Nanobody design against a Flavobacterium TonB-like protein

The starting design is a nanobody (VHH) that sits against helices, strands and a loop of a TonB-like protein from Flavobacterium, using all three CDRs and part of its framework. Every structure and binding outcome here is computed, and none has been measured.

Target: MRFLFLLLFFQISSVHAQIQGEDEVYLNSDVIDPEFPGGMDMFYTYLMARLDKSKIKNGEKLLVSFFINKEGRMEKVKLLKFDDMDTAVEILRALKNFPEWKPAHKNGNPISVEIKIPIIFN

Starting design: QVQLQESGGGLVQAGGSLRLSCAASGTILRISDMGWYRQAPGKEREFVATIKRGGSTKYADSVKGRFTISRDNAKNTVYLQMNSLKPEDTAVYYCAVFAKDPSGGNWYDLYWGQGTQVTVSS

Predicted structure:
Amino acid sequence: MRFLFLLLFFQISSVHAQIQGEDEVYLNSDVIDPEFPGGMDMFYTYLMARLDKSKIKNGEKLLVSFFINKEGRMEKVKLLKFDDMDTAVEILRALKNFPEWKPAHKNGNPISVEIKIPIIFN
Amino acid sequence: QVQLQESGGGLVQAGGSLRLSCAASGTILRISDMGWYRQAPGKEREFVATIKRGGSTKYADSVKGRFTISRDNAKNTVYLQMNSLKPEDTAVYYCAVFAKDPSGGNWYDLYWGQGTQVTVSS
Repeated sequence: MRFLFLLLFFQISSVHAQIQGEDEVYLNSDVIDPEFPGGMDMFYTYLMARLDKSKIKNGEKLLVSFFINKEGRMEKVKLLKFDDMDTAVEILRALKNFPEWKPAHKNGNPISVEIKIPIIFN
Repeated sequence: QVQLQESGGGLVQAGGSLRLSCAASGTILRISDMGWYRQAPGKEREFVATIKRGGSTKYADSVKGRFTISRDNAKNTVYLQMNSLKPEDTAVYYCAVFAKDPSGGNWYDLYWGQGTQVTVSS
């Protein structure tokens, strides 16, 4: 199971941790990460368009986890961290029936991976 | 898995009172936030009240001063005392909780009850 950590403000940023140094570390990168159509900028654009802003607490920060399965569908959407329940409920509603991703691959085969995404409202 | 069972709904005259209960059962490590939502005919489900494990509460403006949310952490139960009921309060009331079970790791899942009907006659 591979974890992908992405940081997003309304200004977009991402963090991807890699182990550097030796050829064996480079070979561990033979996993191709999943990709949302149009990239993570489009993921957040799509999410923001689906949110009812009246339900979002100013300054709320959430950490969301989900799997992207072998077919590219988001599954098992869960929260690691949130403060305002109503904001959290709205985020989960907006993530239902999200567009399919290109799934992750390992050695040419699609695999299911877990992604952790921070969502930050300013 | 977590199961939620609402009770206490019914038919009441305007100005009357009802007390809703929702008990969470199943394999539960911890419940963080609990809340009540409602859905009137032809409308989207809306926020009513939430309560954190520590007792901090939040209410929709339309119910402030009339409704009181409370919880019993030993019984994994949330309550909604509804006073001075109005016909506009007529809806199916759903309890919602964020809980983690032993299989869910450090993540919280959102669980919904099946709903209980509240009908307020003029």

Numbering is sequential along each chain and follows no antibody scheme. Binder F98 in CDR3 lies in a hydrophobic patch of target L79, F82, M85, A88, V89 and L92, with binder L110 alongside. Binder residues 107 to 109 meet the target strand from K78 to L80, while K52 and K58 in CDR2 pair with target D83 and D84. Each step mutates the best design so far, called the parent.

As far as binding the target goes, G35L is predicted to be highly detrimental. This CDR1 glycine only grazes target M85, and the leucine variant cannot be placed reliably on the target. There is probably no room for the added side chain.

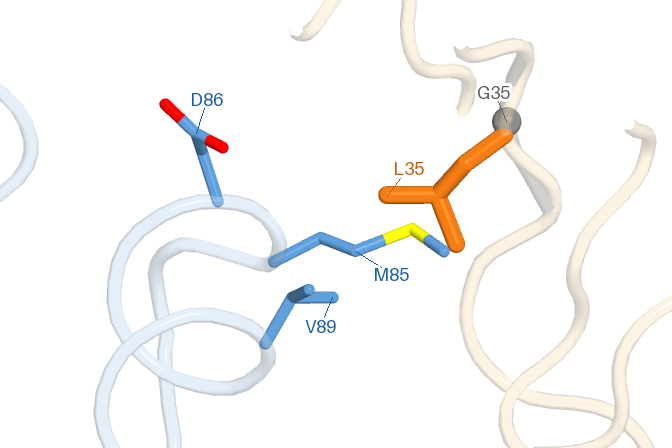
G35L overlaid on the parent's pose, with the old residue in gray, the new one in orange and target M85, D86 and V89 in blue. Here and below, any dashes link polar atoms that lie close in one sampled model; the discussion ignores those that don't recur across predictions.

For M34K/Y108K/D109G/L110F, the computed result is a large loss of binding relative to the parent, with no dependable pose. The mutations remove the salt bridge to target K78, alter the leucine resting on target V89 and L92, and put lysines near target M85 and L79. Their separate effects are unknown.

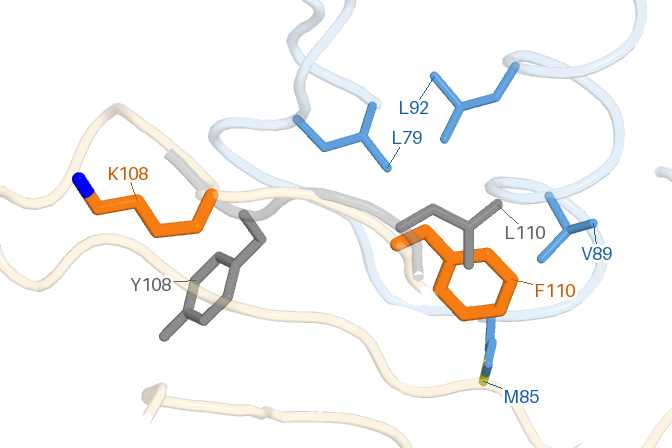
L110F and Y108K overlaid on the parent's pose, with target L79, M85, V89 and L92.

When introduced alone, L110R severely impairs predicted binding. The leucine covers V89 and L92 on a target helix, whereas the arginine variant finds no clear docking position. A charged group is probably a poor partner for these nonpolar side chains.

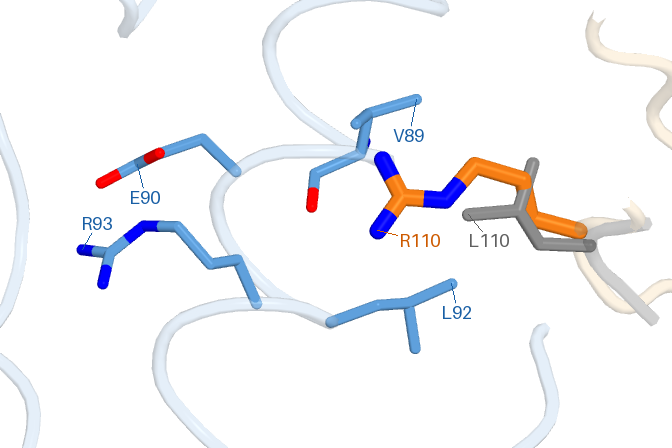
L110R overlaid on the parent's pose, with target V89, E90, L92 and R93.

Following D33G/G35Q/V97N/L110D, the target is expected to be bound far worse than by the parent, and the pose becomes uncertain. The binder loses a side chain lying against target F82 and M85, gains polar groups near M85, and presents an acid to target V89 and L92. Any of these could contribute.

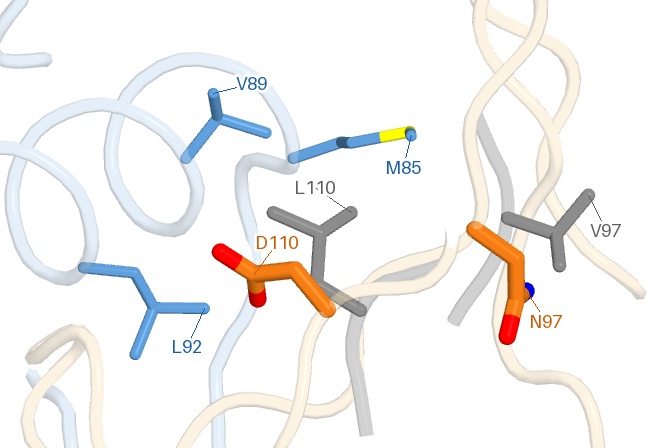
L110D and V97N overlaid on the parent's pose, with target M85, V89 and L92.

In terms of modelled binding, D33P is about neutral. Proline in CDR1 touches target F82 and M85 as aspartate does, suggesting that the charge is dispensable. Binder W107 loses its contact with target S65, and the starting design remains the parent.

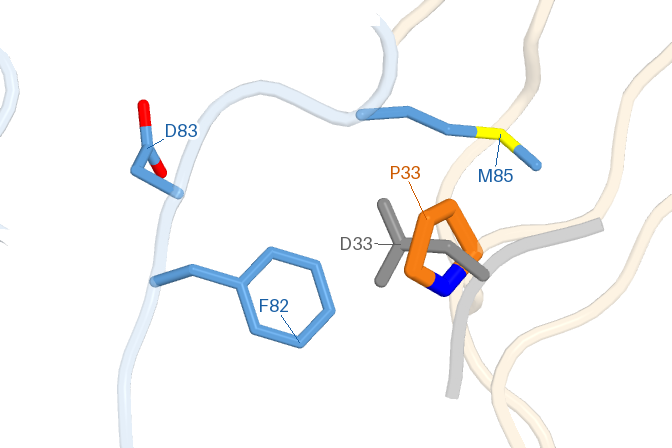
D33P with target F82, D83 and M85.

The next step is D109E, and the result is a large predicted gain over the parent. Aspartate forms a salt bridge with target K78, but the longer glutamate holds no steady contact. Binder Y108 now rests against target L79 and L80, while binder W107 leaves target S65 and binder E44 approaches the like-charged target D52. Better seating of CDR3 along the strand may help, though the contacts do not fully explain so large a gain. D109E is carried forward.

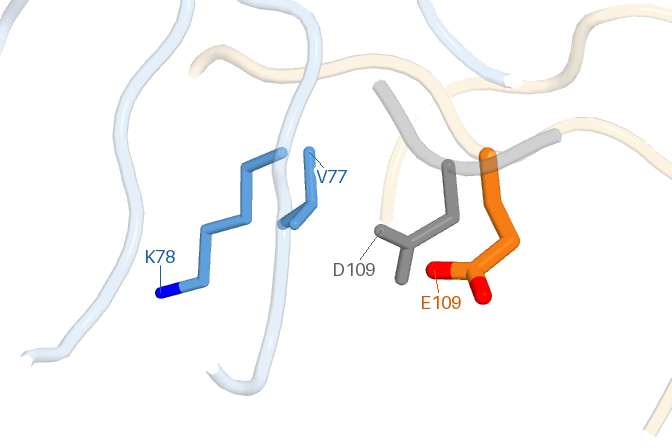
D109E with target V77 and K78.

Introduced into this new parent, Y108R weakens predicted binding. The backbone hydrogen bond to target L79 and the contact with target F82 survive, but packing against target L79 and L80 is lost. Target K78 gains a salt bridge from binder D101 and a contact from binder E109, which apparently do not make up for the missing ring.

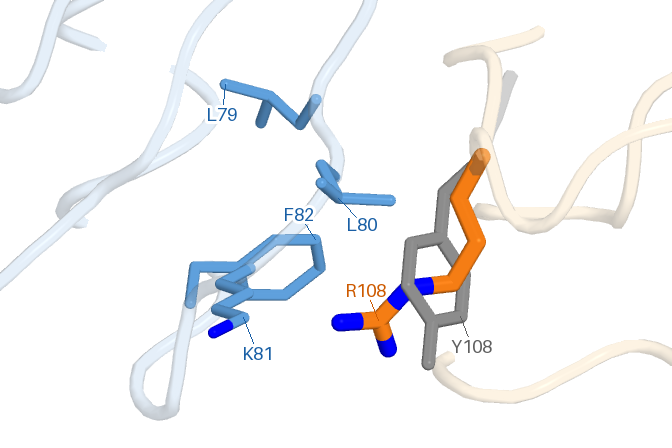
Y108R with target L79, L80, K81 and F82.

With Y108L, the target is expected to be bound less well than by the parent. Leucine keeps the backbone hydrogen bond but no longer lies against target L79, L80 or F82, although binder W107 gains contacts with target S65 and K116. Both substitutions suggest that a broad aromatic ring suits this position.

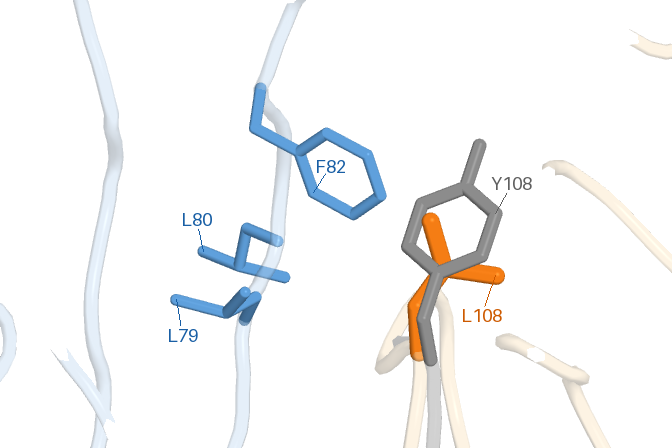
Y108L with target L79, L80 and F82.

As for F98Y, its predicted effect on binding is strongly detrimental. Phenylalanine sits in the middle of the hydrophobic patch, and adding a single hydroxyl leaves no trustworthy pose. The site probably lacks either the space or a hydrogen-bonding partner for it.

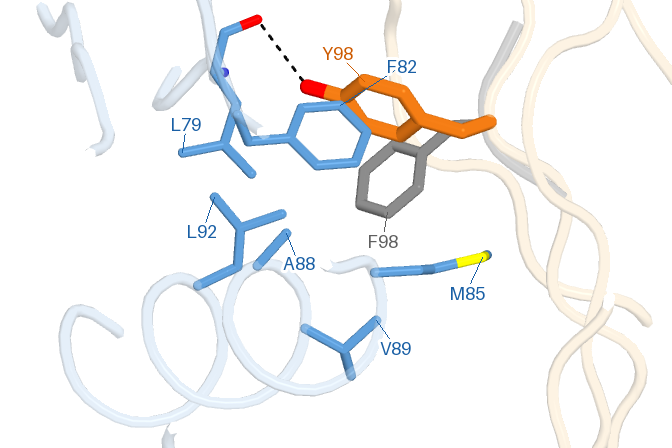
F98Y with target L79, F82, M85, A88, V89 and L92.

For D33V/M34I/G35L/A96V, computed binding falls far below the parent's, and no stable placement emerges. All four original residues lie at or near target M85. G35L, already damaging alone, is a plausible cause, although the other mutations may add to it.

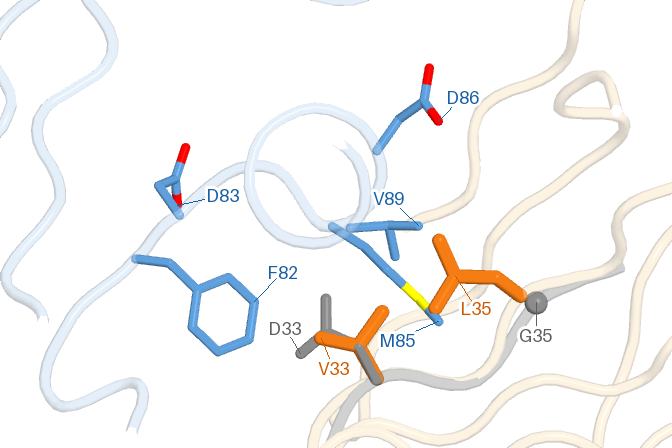
D33V and G35L overlaid on the parent's pose, with target F82, D83, M85, D86 and V89.

When placed in CDR2, K52I impairs modelled binding. Lysine makes both a salt bridge with target D83 and a hydrogen bond to its backbone. The isoleucine side chain can make neither and has no lasting contact, which likely accounts for the loss.

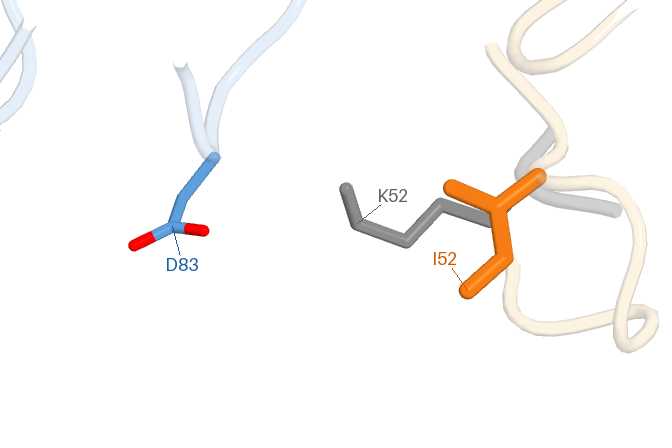
K52I with target D83.

Following D33E, the target is predicted to be bound far worse than by the parent. Glutamate still touches target M85 but loses target F82, and binder Y108 stops packing against target L79. A new backbone hydrogen bond links binder R45 to target K55. Since proline is tolerated here, the extra length seems more important than the charge.

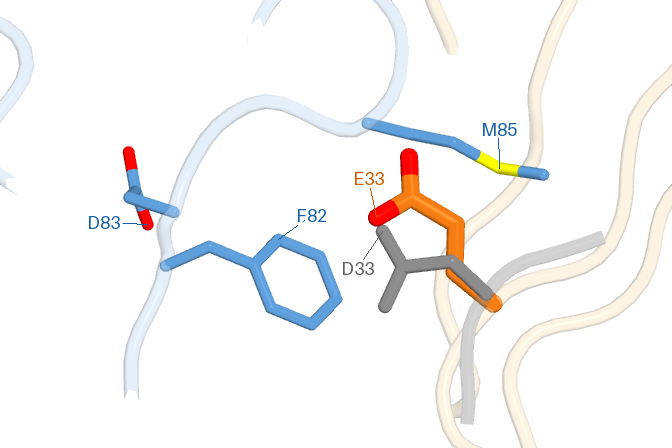
D33E with target F82, D83 and M85.

As far as binding goes, F98I is predicted to be beneficial, and it joins D109E in the parent. Isoleucine keeps the contacts with target L79, F82 and M85 while giving up A88, V89 and L92. The contacts alone do not explain the gain, but a smaller nonpolar side chain may fit more easily, which would agree with the tyrosine result.

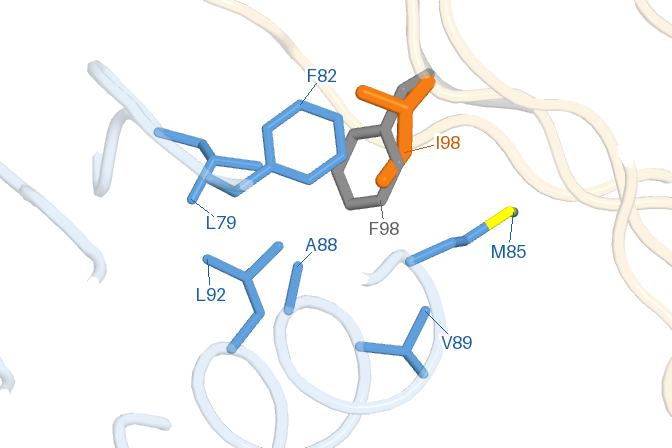
F98I with target L79, F82, M85, A88, V89 and L92.

The G35I variant comes next, and the result is a large loss in predicted binding. Where glycine just brushes target M85, isoleucine leaves the binder without a well-defined pose. As with leucine, crowding is the likely reason.

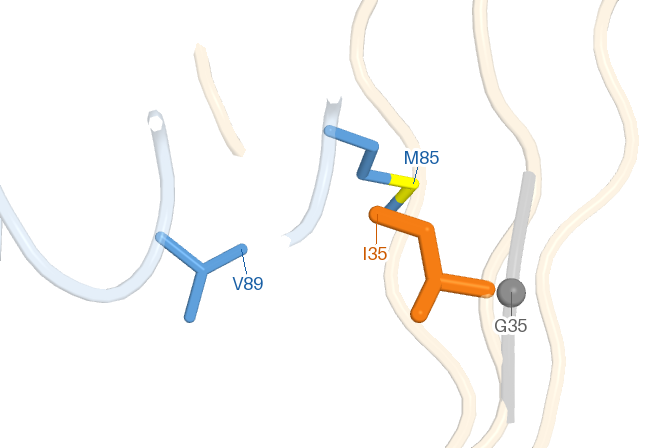
G35I overlaid on the parent's pose, with target M85 and V89.

Introduced together, L29S/R30S/S103G/W107Y improve predicted binding, and all four are carried forward. Binder positions 29, 30 and 103 make no persistent contact before or after. Y107 keeps the tryptophan's contacts with target K78 and L80, adds target S65 and E114, and hydrogen-bonds to E114. Target K78 also gains a salt bridge from binder D101 and a contact from binder E109. The tyrosine makes the most visible change, but this step does not isolate its effect.

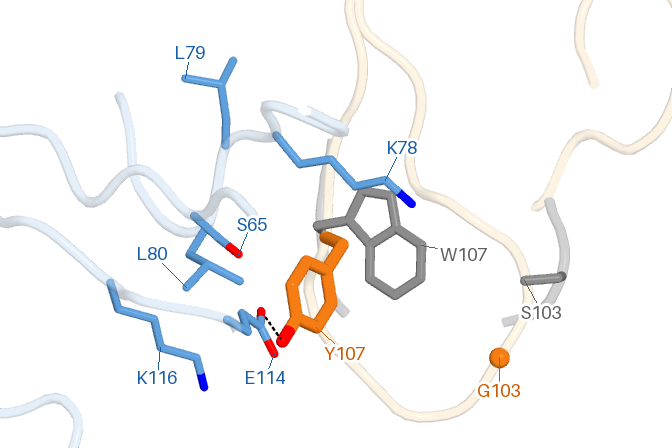
W107Y and S103G with target S65, K78, L79, L80, E114 and K116.

After K58R/A96P/V97L/D101S, the target is expected to be bound worse than by the parent. Binder R58 forms salt bridges with target D86 as well as D84, binder P96 settles against target M85, and position 97 stays marginal. Binder S101, however, cannot keep the salt bridge to target K78. That loss or backbone strain from proline might outweigh the new contacts.

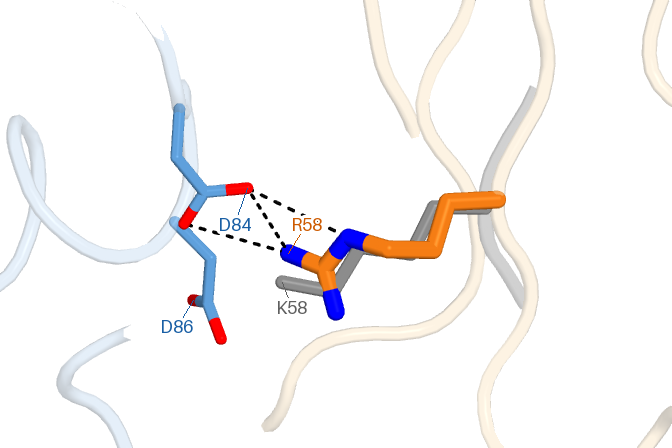
K58R with target D84 and D86.

Where binding is concerned, K58I/N106L/Y107R/E109L is computed to be highly detrimental, with no credible pose. It removes salt bridges to target D84 and K78 and replaces the tyrosine bonded to target E114, while the original binder N106 only skims target L79 and L80. Losing several polar anchors at once is a plausible explanation.

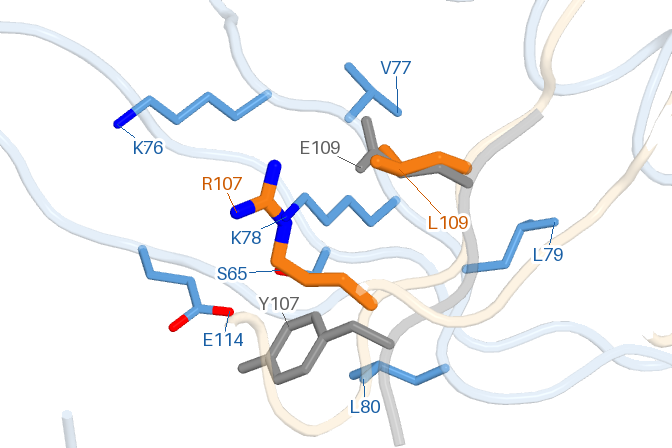
Y107R and E109L overlaid on the parent's pose, with target S65, K78, L80 and E114.

The best design overall is L29S/R30S/F98I/S103G/W107Y/D109E. It is predicted to bind far better than the starting design, and its interface is modelled with confidence.

Final design: QVQLQESGGGLVQAGGSLRLSCAASGTISSISDMGWYRQAPGKEREFVATIKRGGSTKYADSVKGRFTISRDNAKNTVYLQMNSLKPEDTAVYYCAVIAKDPGGGNYYELYWGQGTQVTVSS

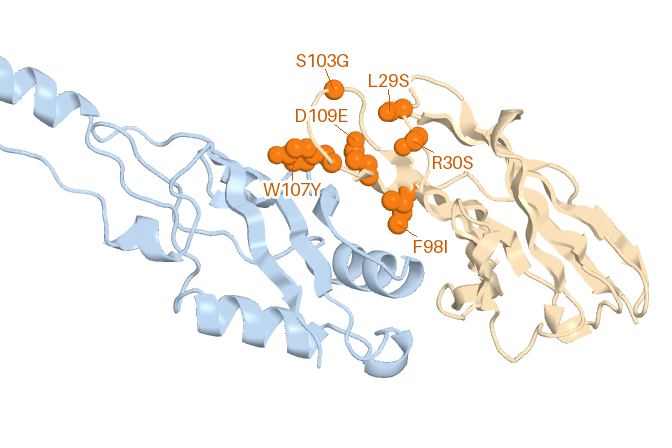
The final complex, with the target in pale blue, the binder in pale orange and side chains that differ from the start as orange spheres.

The predictions favor a close nonpolar fit over the target's hydrophobic patch, with binder I98 against target L79, F82 and M85, and binder L110 against target V89 and L92. Binder Y37, F47, T50 and W112 also cover target M85, D86 and V89, though they are never varied. Binder position 35 does best as glycine, and position 33 as a compact residue such as aspartate or proline.

Around that patch, the favored design pairs binder K52 and K58 with target D83 and D84, and binder D101 and E109 with target K78, with glutamate clearly preferred to aspartate at 109. Binder Y108 hydrogen-bonds to target L79 through its backbone, and binder Y107 reaches target E114. The predictions argue against bulk at 35, glutamate at 33, tyrosine at 98, charge at 110, and removal of either the lysine at 52 or the ring at 108.